# Shaping a nanobody against a thiol:disulfide interchange protein

The target is a thiol:disulfide interchange protein from Ichthyobacterium seriolicida, or possibly one domain of it.

Target sequence: MKLYFKIKLVMVLLLSADCAFSESIEGKWGTPDHETGLGYLMYDNDKTSEVPVYGNNGLDKGNKSPKFFDYENYNGEKTSLDDFKGKIVYIDIWATWCRPCVNEIPYLMELEEKYRGKGIEFVSISVDEGEKGNKNWKKMVGDKEMSGVQLIADNARKSNFVSEYKVKSIPHFILIDSEGNIIDANAPRPSSKSIFTLLDGLIKK

Starting nanobody (VHH): QVQLVESGGALVQPGGSLRLSCAASGFTVSDNTMRWYRQAPGKEREWVAGMNADGSLTSYEDSVKGRFTISRDDARNTVYLQMNSLKPEDTAVYYCNVFRGRNYWGQGTQVTVSS

Structure prediction before any mutation:
């Protein structure tokens, strides 16, 4: 009787610990540690993937893009979306702690090299937080010699630009036309097979 | 051709005020984000203030917030920096800036705050 009770209690506690572990992970954006299969996470979301931010949320093709204004540039200056008027803008929303975001960097640099000078600007916006996040961002941009325009948002995930685009997970990609209107609020990632055909189609005009 | 000409820099005492002007030509200031930068002796150029194209948003570096005001006159194609409660640490050459495919700068105007 007493031994049986102790065994059952230990099993219950182990199950409870697993539930607690699932809840502690759930808030993380796109991290590989969420591959444990616990709960609805950004990684698992890719498989249920008919992700429809479809509808009249103000982010449909042709609507005026949300703007960012004077975000810190890695070069020590300030940069705004309006600085790219006359150019197509491909935006990457990422963070240094996001391994899937970091895995896209080589592909993004390949795109930037291919389309350099062809009327497309590649703009990365980090959502790293606080002074430590800024330091980590600068270190990674420098260490990887990242090309394109490298910015950090003014309030991480709560930045108006990020919030207005309804960004729920990272990496997240956006295409904006030369007039500042949305082409795609949920654009294909740099590593996708469709990205070259898409970008070629945009510059042929 | 894009050109920016700053003026209004002077020697002033601490607590004084100045208004800097930036006359722009070759483009329309109300179509562009306009910015002020400054460079103190022996320091790198630093951002001071900005105004977006439609004038609805302004931003300021923390040490000048509440003392400096960016504004513009679209009929004169001119941007201003009103500087109040000036301090010795505001001593610098002040530059107007626009980005139009590249950065454009004026020649700068010297502000000296000294007793």
């Amino acid at each position: 009787m007493k031994l049986y009770f102790k065994i059952k209690l230990v099993m219950v506690l182990l199950l409870s610990a697993d539930c607690a572990f699932s809840e502690s992970i759930e808030g993380k954006w796109g991290t590989p540690d969420h591959e444990t299969g616990l709960g609805y996470l950004m990684y698992d979301n890719d498989k249920t993937s008919e992700v429809p931010v479809y509808g009249n949320n103000g982010l449909d093709k042709g609507n005026k893009s949300p703007k960012f204004f004077d975000y810190e540039n890695y070069n020590g200056e300030k940069t705004s979306l309006d600085d790219f008027k006359g150019k197509i803008v491909y935006i990457d929303i990422w963070a240094t702690w996001c391994r899937p975001c970091v895995n896209e960097i080589p592909y993004l640099m390949e795109l930037e090299e291919k389309y350099r000078g062809k009327g497309i600007e590649f703009v990365s916006i980090s959502v790293d937080e606080g002074e430590k996040g800024n330091k980590n961002w600068k270190k990674m941009v420098g260490d990887k010699e990242m090309s394109g325009v490298q910015l950090i948002a003014d309030n991480a995930r709560k930045s108006n630009f990020v919030s207005e685009y309804k960004v729920k997970s990272i990496p997240h990609f956006i295409l904006i036309d030369s007039e500042g209107n949305i082409i795609d609020a949920n654009a294909p990632r740099p590593s996708s097979k469709s990205i070259f055909t898409l970008l070629d189609g945009l510059i042929k005009k | 051709q894009v050109q920016l000409v700053e003026s209004g820099g002077a020697l002033v005492q601490p607590g004084g005020s100045l208004r800097l002007s930036c006359a722009a030509s070759g483009f329309t200031v109300s179509d562009n984000t306009m910015r002020w930068y400054r460079q103190a002796p022996g320091k790198e150029r630093e951002w001071v203030a900005g105004m977006n194209a439609d004038g609805s948003l302004t931003s300021y570096e923390d040490s000048v917030k509440g003392r400096f005001t960016i504004s513009r006159d679209d009929a004169r194609n001119t941007v201003y920096l009103q500087m109040n409660s000036l301090k010795p640490e505001d001593t610098a050459v002040y530059y107007c800036n626009v980005f139009r495919g590249r950065n454009y700068w004026g020649q700068g105007t010297q502000v000296t705050v000294s007793s």

The site of interest on the target is rich in charged side chains. Lys67, Phe69, Asp70, Ser80 and Lys85 lie in loops, Glu77, Lys78 and Thr79 in a strand, and Asp82 and Asp83 in a helix. Residues are numbered sequentially along each chain, without an antibody numbering scheme.

All structures here are computed rather than measured, as is every verdict on whether binding rises, falls or holds steady. Each trial makes one replacement in the baseline, the best design so far. At first this is the starting nanobody, which cannot be placed reliably on the target.

## The binder's three CDR loops

Q: What does F99Q do in the binder's CDR3?

A: It is predicted to weaken binding. Glutamine puts a flexible polar amide in place of an aromatic ring. Neither design docks with confidence, so no particular contact can account for the loss, and Phe99 stays.

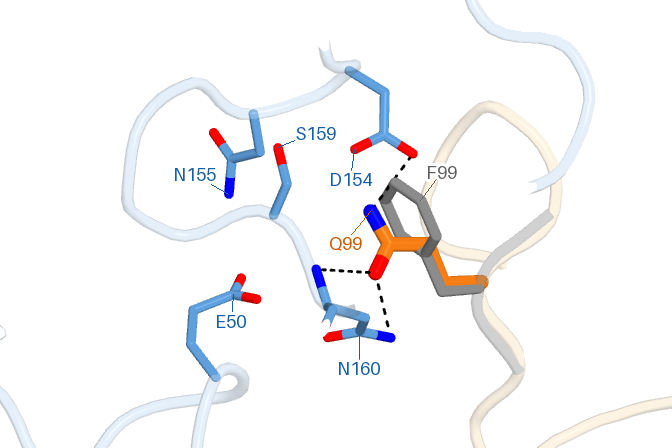
F99Q, with the old binder laid onto the new pose, shows the old side chain in gray, the new one in orange, and target residues Glu50, Asp154, Asn155, Ser159 and Asn160 in blue. Dashes in these pictures mark polar contacts in a single prediction; the text goes by what most predictions agree on, which may be fewer bonds.

Q: How does N52I fare in CDR2?

A: Predicted affinity decreases. Isoleucine offers a branched hydrocarbon surface but gives up asparagine's ability to form side-chain hydrogen bonds. The binder's placement is uncertain before and after, which leaves the cause open. The baseline keeps Asn52.

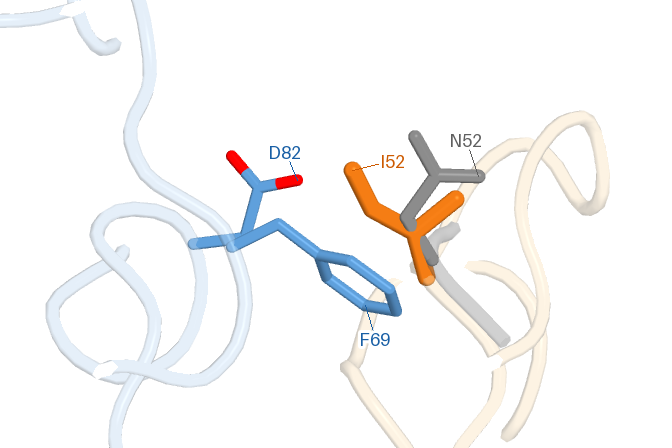
N52I is shown with target residues Phe69 and Asp82.

Q: What follows from S59P, further along CDR2?

A: The modelled interface deteriorates, and Ser59 is retained. Proline removes a hydroxyl and a backbone hydrogen-bond donor while restricting the chain's shape. Any of these could matter, but neither design has a dependable pose to tell them apart.

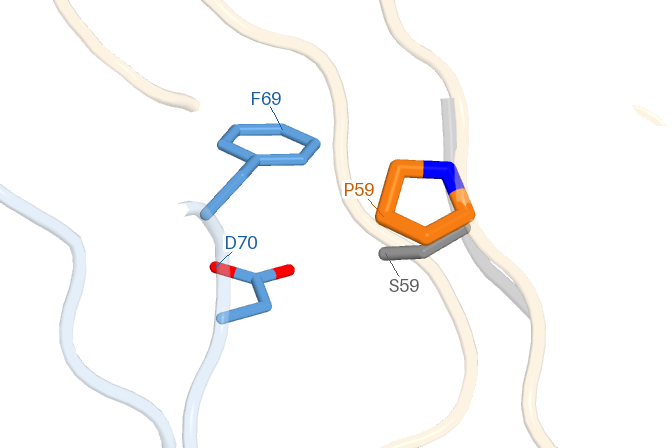
S59P appears with the target's Phe69 and Asp70.

Q: What is the effect of L57F in CDR2?

A: It is a predicted loss. The side chain remains hydrophobic but becomes larger and flatter. How the nanobody sits on the target is still unresolved, and the replacement is dropped.

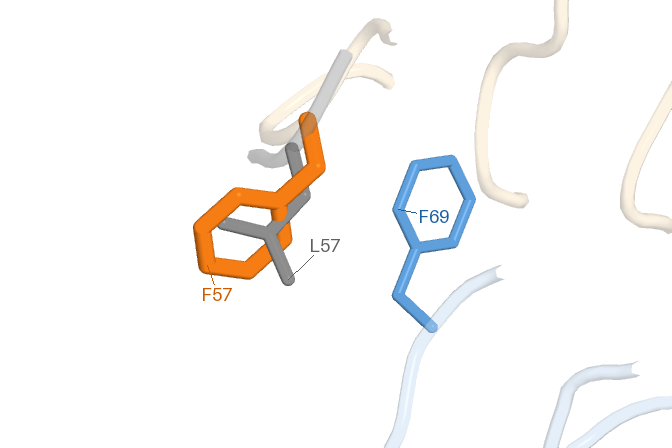
L57F is drawn with target Phe69.

Q: What about L57I at the same position?

A: This is predicted to diminish binding as well. Isoleucine matches leucine in size but branches closer to the backbone. Together with L57F, it suggests that hydrophobicity alone is not enough here, though there are no trustworthy contacts to confirm that. Leu57 remains.

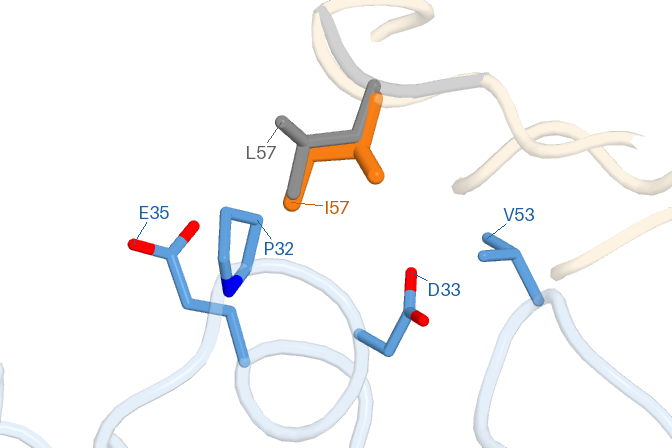
L57I, with the old binder laid onto the new pose, is shown with target Pro32, Asp33, Glu35 and Val53.

Q: How does the design respond to T33L in CDR1?

A: Its predicted affinity decreases. A small side chain bearing a hydroxyl gives way to a longer, nonpolar one. With no settled binding mode for either version, the reason is unclear, and the starting sequence is still the baseline.

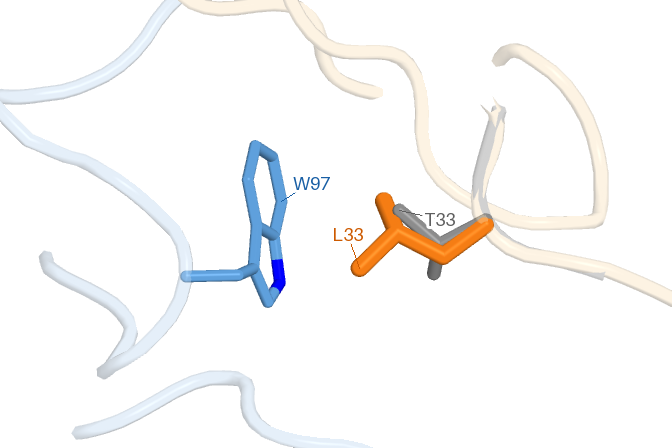
T33L, with the old binder laid onto the new pose, is shown with target Trp97.

## The CDR3 side of the interface

Q: What happens with F99Y?

A: The modelled interface improves greatly, and Tyr99 enters the baseline. The Phe99 design has no reliable placement, whereas this one adopts a defined pose, with the binder's Tyr99 resting against the target's Asp83 and Phe84. The only addition is a hydroxyl, which may make the ring more compatible with a partly polar surface, although no hydrogen bond is identified for it.

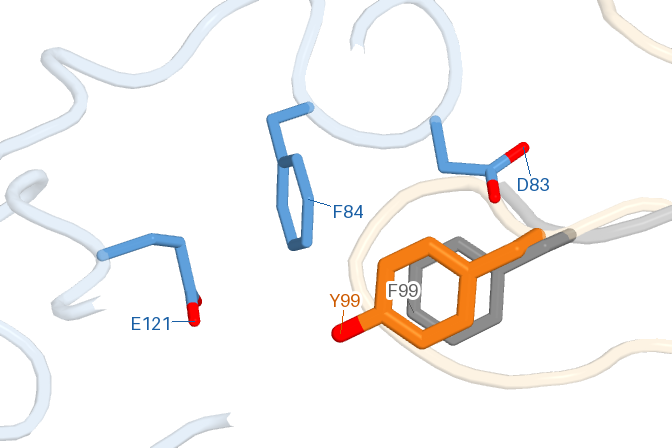
F99Y is shown with target residues Asp83, Phe84 and Glu121.

Q: What does G101L do, two residues along the loop?

A: It is predicted to weaken binding sharply. The binder's Gly101 makes no consistent contact with the target, yet with leucine there the pose becomes uncertain again. Glycine can take backbone shapes that other residues resist, so the loop may need that freedom, or may simply lack room for a side chain. Gly101 stays.

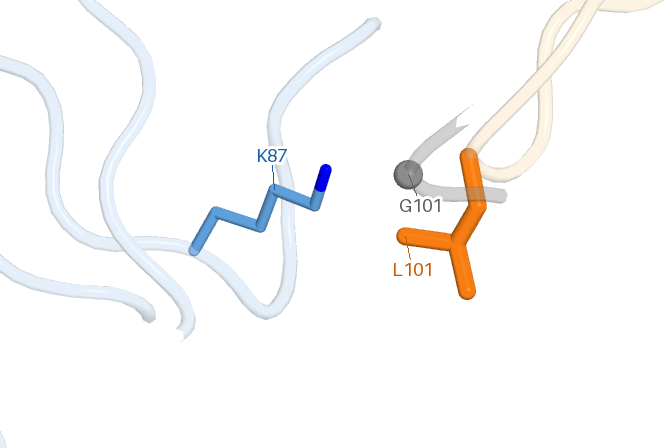
G101L is drawn with target Lys87.

Q: How does Y99W compare with the baseline?

A: It brings a large predicted loss and is discarded. The binder's Tyr99 lies against target Asp83 and Phe84, while the tryptophan design can no longer be docked convincingly. The double ring is plausibly too bulky for this spot.

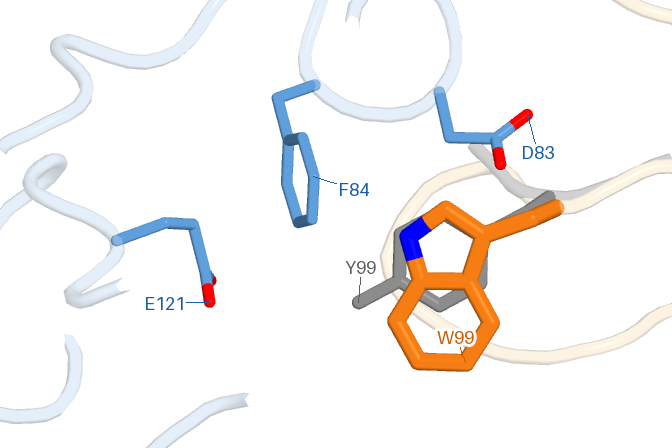
Y99W appears with the target's Asp83, Phe84 and Glu121.

## Around the target's Phe69 and Asp83

Q: What comes of N52D in CDR2?

A: Predicted affinity increases, and Asp52 is carried forward. Both asparagine and aspartate sit against target Phe69, so the contact itself does not explain the gain. The two are alike in shape, and the new negative charge may suit a neighbourhood that includes the target's Lys67.

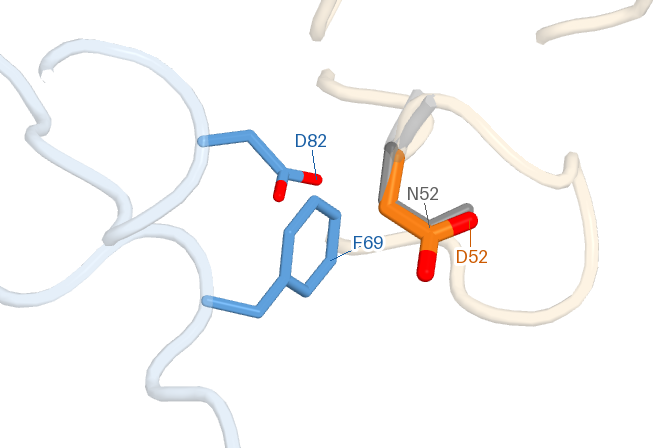
N52D is shown with target Phe69 and Asp82.

Q: What does Y99V do in CDR3?

A: It is predicted to strengthen binding, so Val99 joins the baseline. In the Asp52 design, the binder's Tyr99 leans on target Asp83, and valine keeps that contact with a much smaller side chain. Neither the ring nor the hydroxyl appears essential in this setting. A compact group may fit more easily, but size cannot be the whole story, since tyrosine far outperforms the slightly smaller phenylalanine.

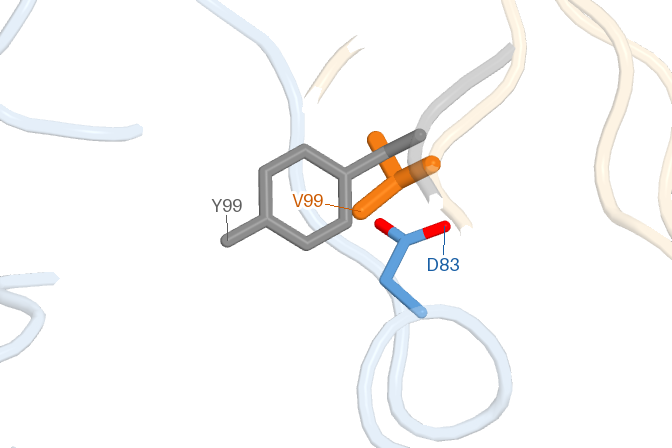
Y99V is drawn with target Asp83.

Q: How does M51I in CDR2 turn out?

A: It yields a predicted gain and is kept. Methionine and isoleucine both only graze target Phe69, so direct contact offers little explanation. The less flexible, branched isoleucine may help hold this stretch of the binder in a suitable shape.

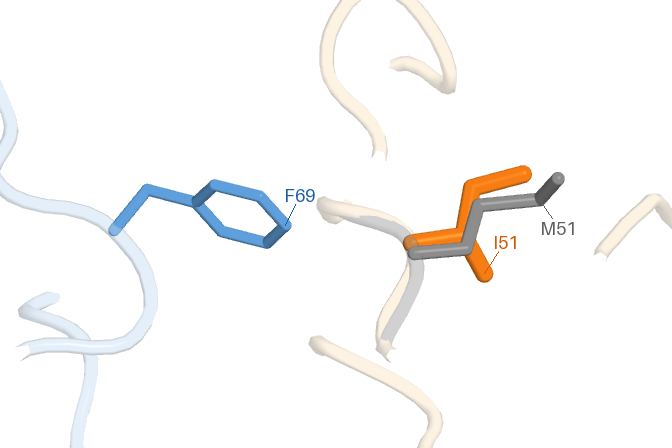
M51I appears with target Phe69.

## Around the target's Asp82, Glu77 and Phe69

Q: What is the result of A53L in CDR2?

A: The modelled interface deteriorates. The binder's Ala53 just brushes target Lys67 and Asp82. Leucine makes fuller contact with Asp82, but the binder's Thr33 loses its packing against target Ser80. A hydrocarbon probably gains little beside a carboxylate, and its bulk may nudge CDR1 away from the surface. Ala53 is retained.

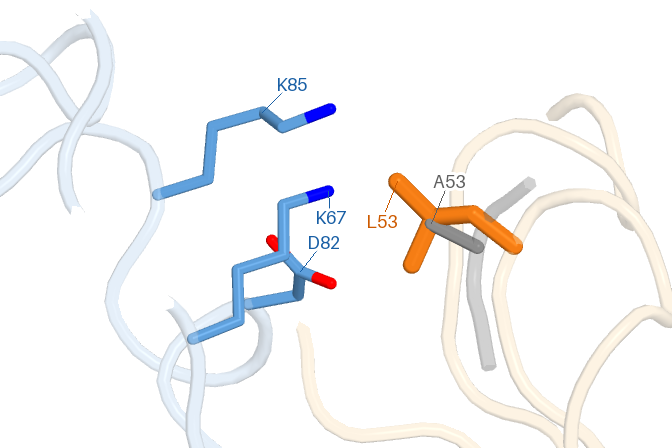
A53L is shown with target Lys67, Asp82 and Lys85.

Q: What happens when CDR3 takes N103H?

A: The replacement is predicted to diminish binding. Histidine hydrogen-bonds to target Glu77, as asparagine does, but the binder's framework residue Tyr37 loses its hydrogen bond to the backbone of target Lys78. The larger ring may preserve its own bond by shifting the binder against the target's strand. The baseline keeps Asn103.

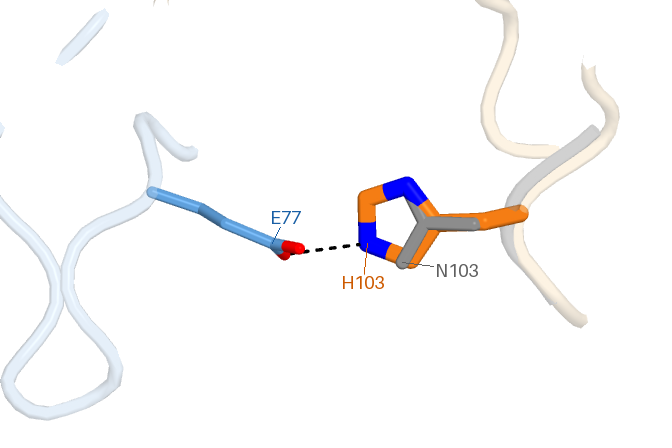
N103H is drawn with target Glu77.

Q: How does A53R fare in CDR2?

A: Predicted affinity decreases. Where alanine only skims target Lys67 and Asp82, arginine packs against Asp82 and forms a salt bridge with it, and the binder's Asp52 gains a salt bridge to target Lys67. However, the arginine also comes close to the positive charge of target Lys85, and the binder's Thr33 again loses its contact with target Ser80.

That same loss with both leucine and arginine points to bulk as a shared problem, here perhaps compounded by repulsion. Salt bridges at a surface compete with water and often contribute less than they seem to promise. Ala53 stays.

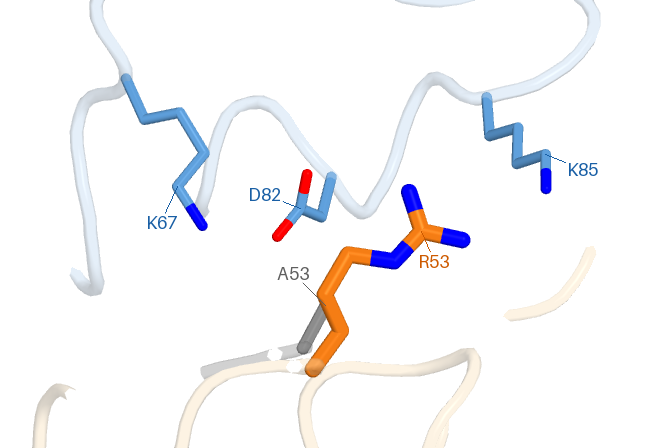
A53R appears with the target's Lys67, Asp82 and Lys85.

Q: What does D52N do, restoring the original residue now that Ile51 and Val99 are present?

A: It is predicted to weaken binding, so Asp52 remains. Either residue rests on target Phe69, and again that contact does not separate them. Aspartate comes out ahead in two sequence backgrounds, which supports the inference that its charge is useful.

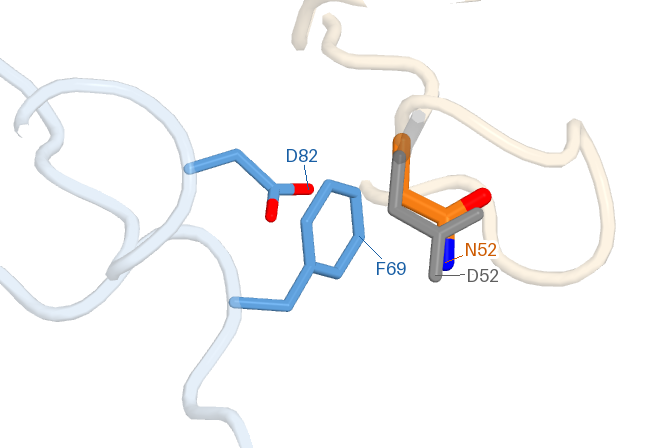
D52N is shown with target Phe69 and Asp82.

## The whole interface

The best design overall carries M51I, N52D and F99V, with valine reached by way of tyrosine. It shows a large predicted gain over the starting nanobody, and its interface is modelled with confidence.

Final sequence: QVQLVESGGALVQPGGSLRLSCAASGFTVSDNTMRWYRQAPGKEREWVAGIDADGSLTSYEDSVKGRFTISRDDARNTVYLQMNSLKPEDTAVYYCNVVRGRNYWGQGTQVTVSS

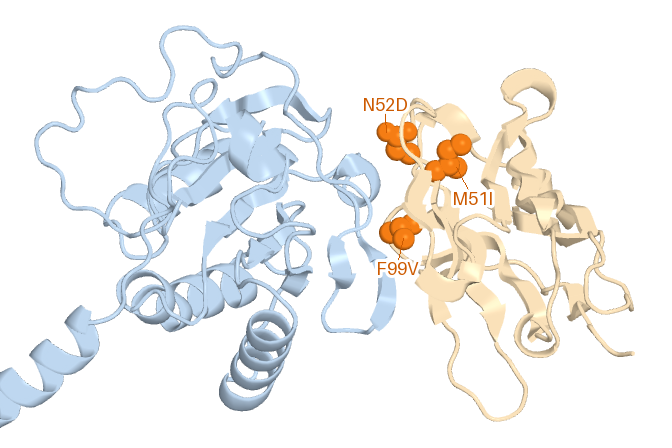
The final complex is shown with the target in pale blue, the binder in pale orange, and the side chains that differ from the start as orange spheres.

The predictions favor a binder that gathers around the target's Phe69, here using Thr33, Asp52, Leu57 and Ser59, and supplies polar partners nearby. The binder's Arg35 forms salt bridges with target Asp70 and Asp83, hydrogen-bonds to Ser80 and lies against Lys78. Its Ser59 hydrogen-bonds to target Asp70, and its Asn103 to target Glu77. The framework takes part too: Tyr37 rests on target Glu77 and bonds to the backbone of target Lys78, a residue that the binder's Trp47 also contacts. Arg35, Tyr37 and Trp47 are never replaced, so their importance is inferred from the model alone.

Among the binder residues compared, the predictions favor a branched, hydrophobic isoleucine at 51, a negative aspartate at 52, a small alanine at 53, a compact valine at 99, glycine at 101 and asparagine's short amide at 103. They also prefer Thr33, Leu57 and Ser59, though those comparisons lack a reliable pose. They disfavor bulky side chains at 53, tryptophan or glutamine at 99, leucine at 101, and replacements that keep or add a local contact at the expense of those made by the binder's Thr33 or Tyr37.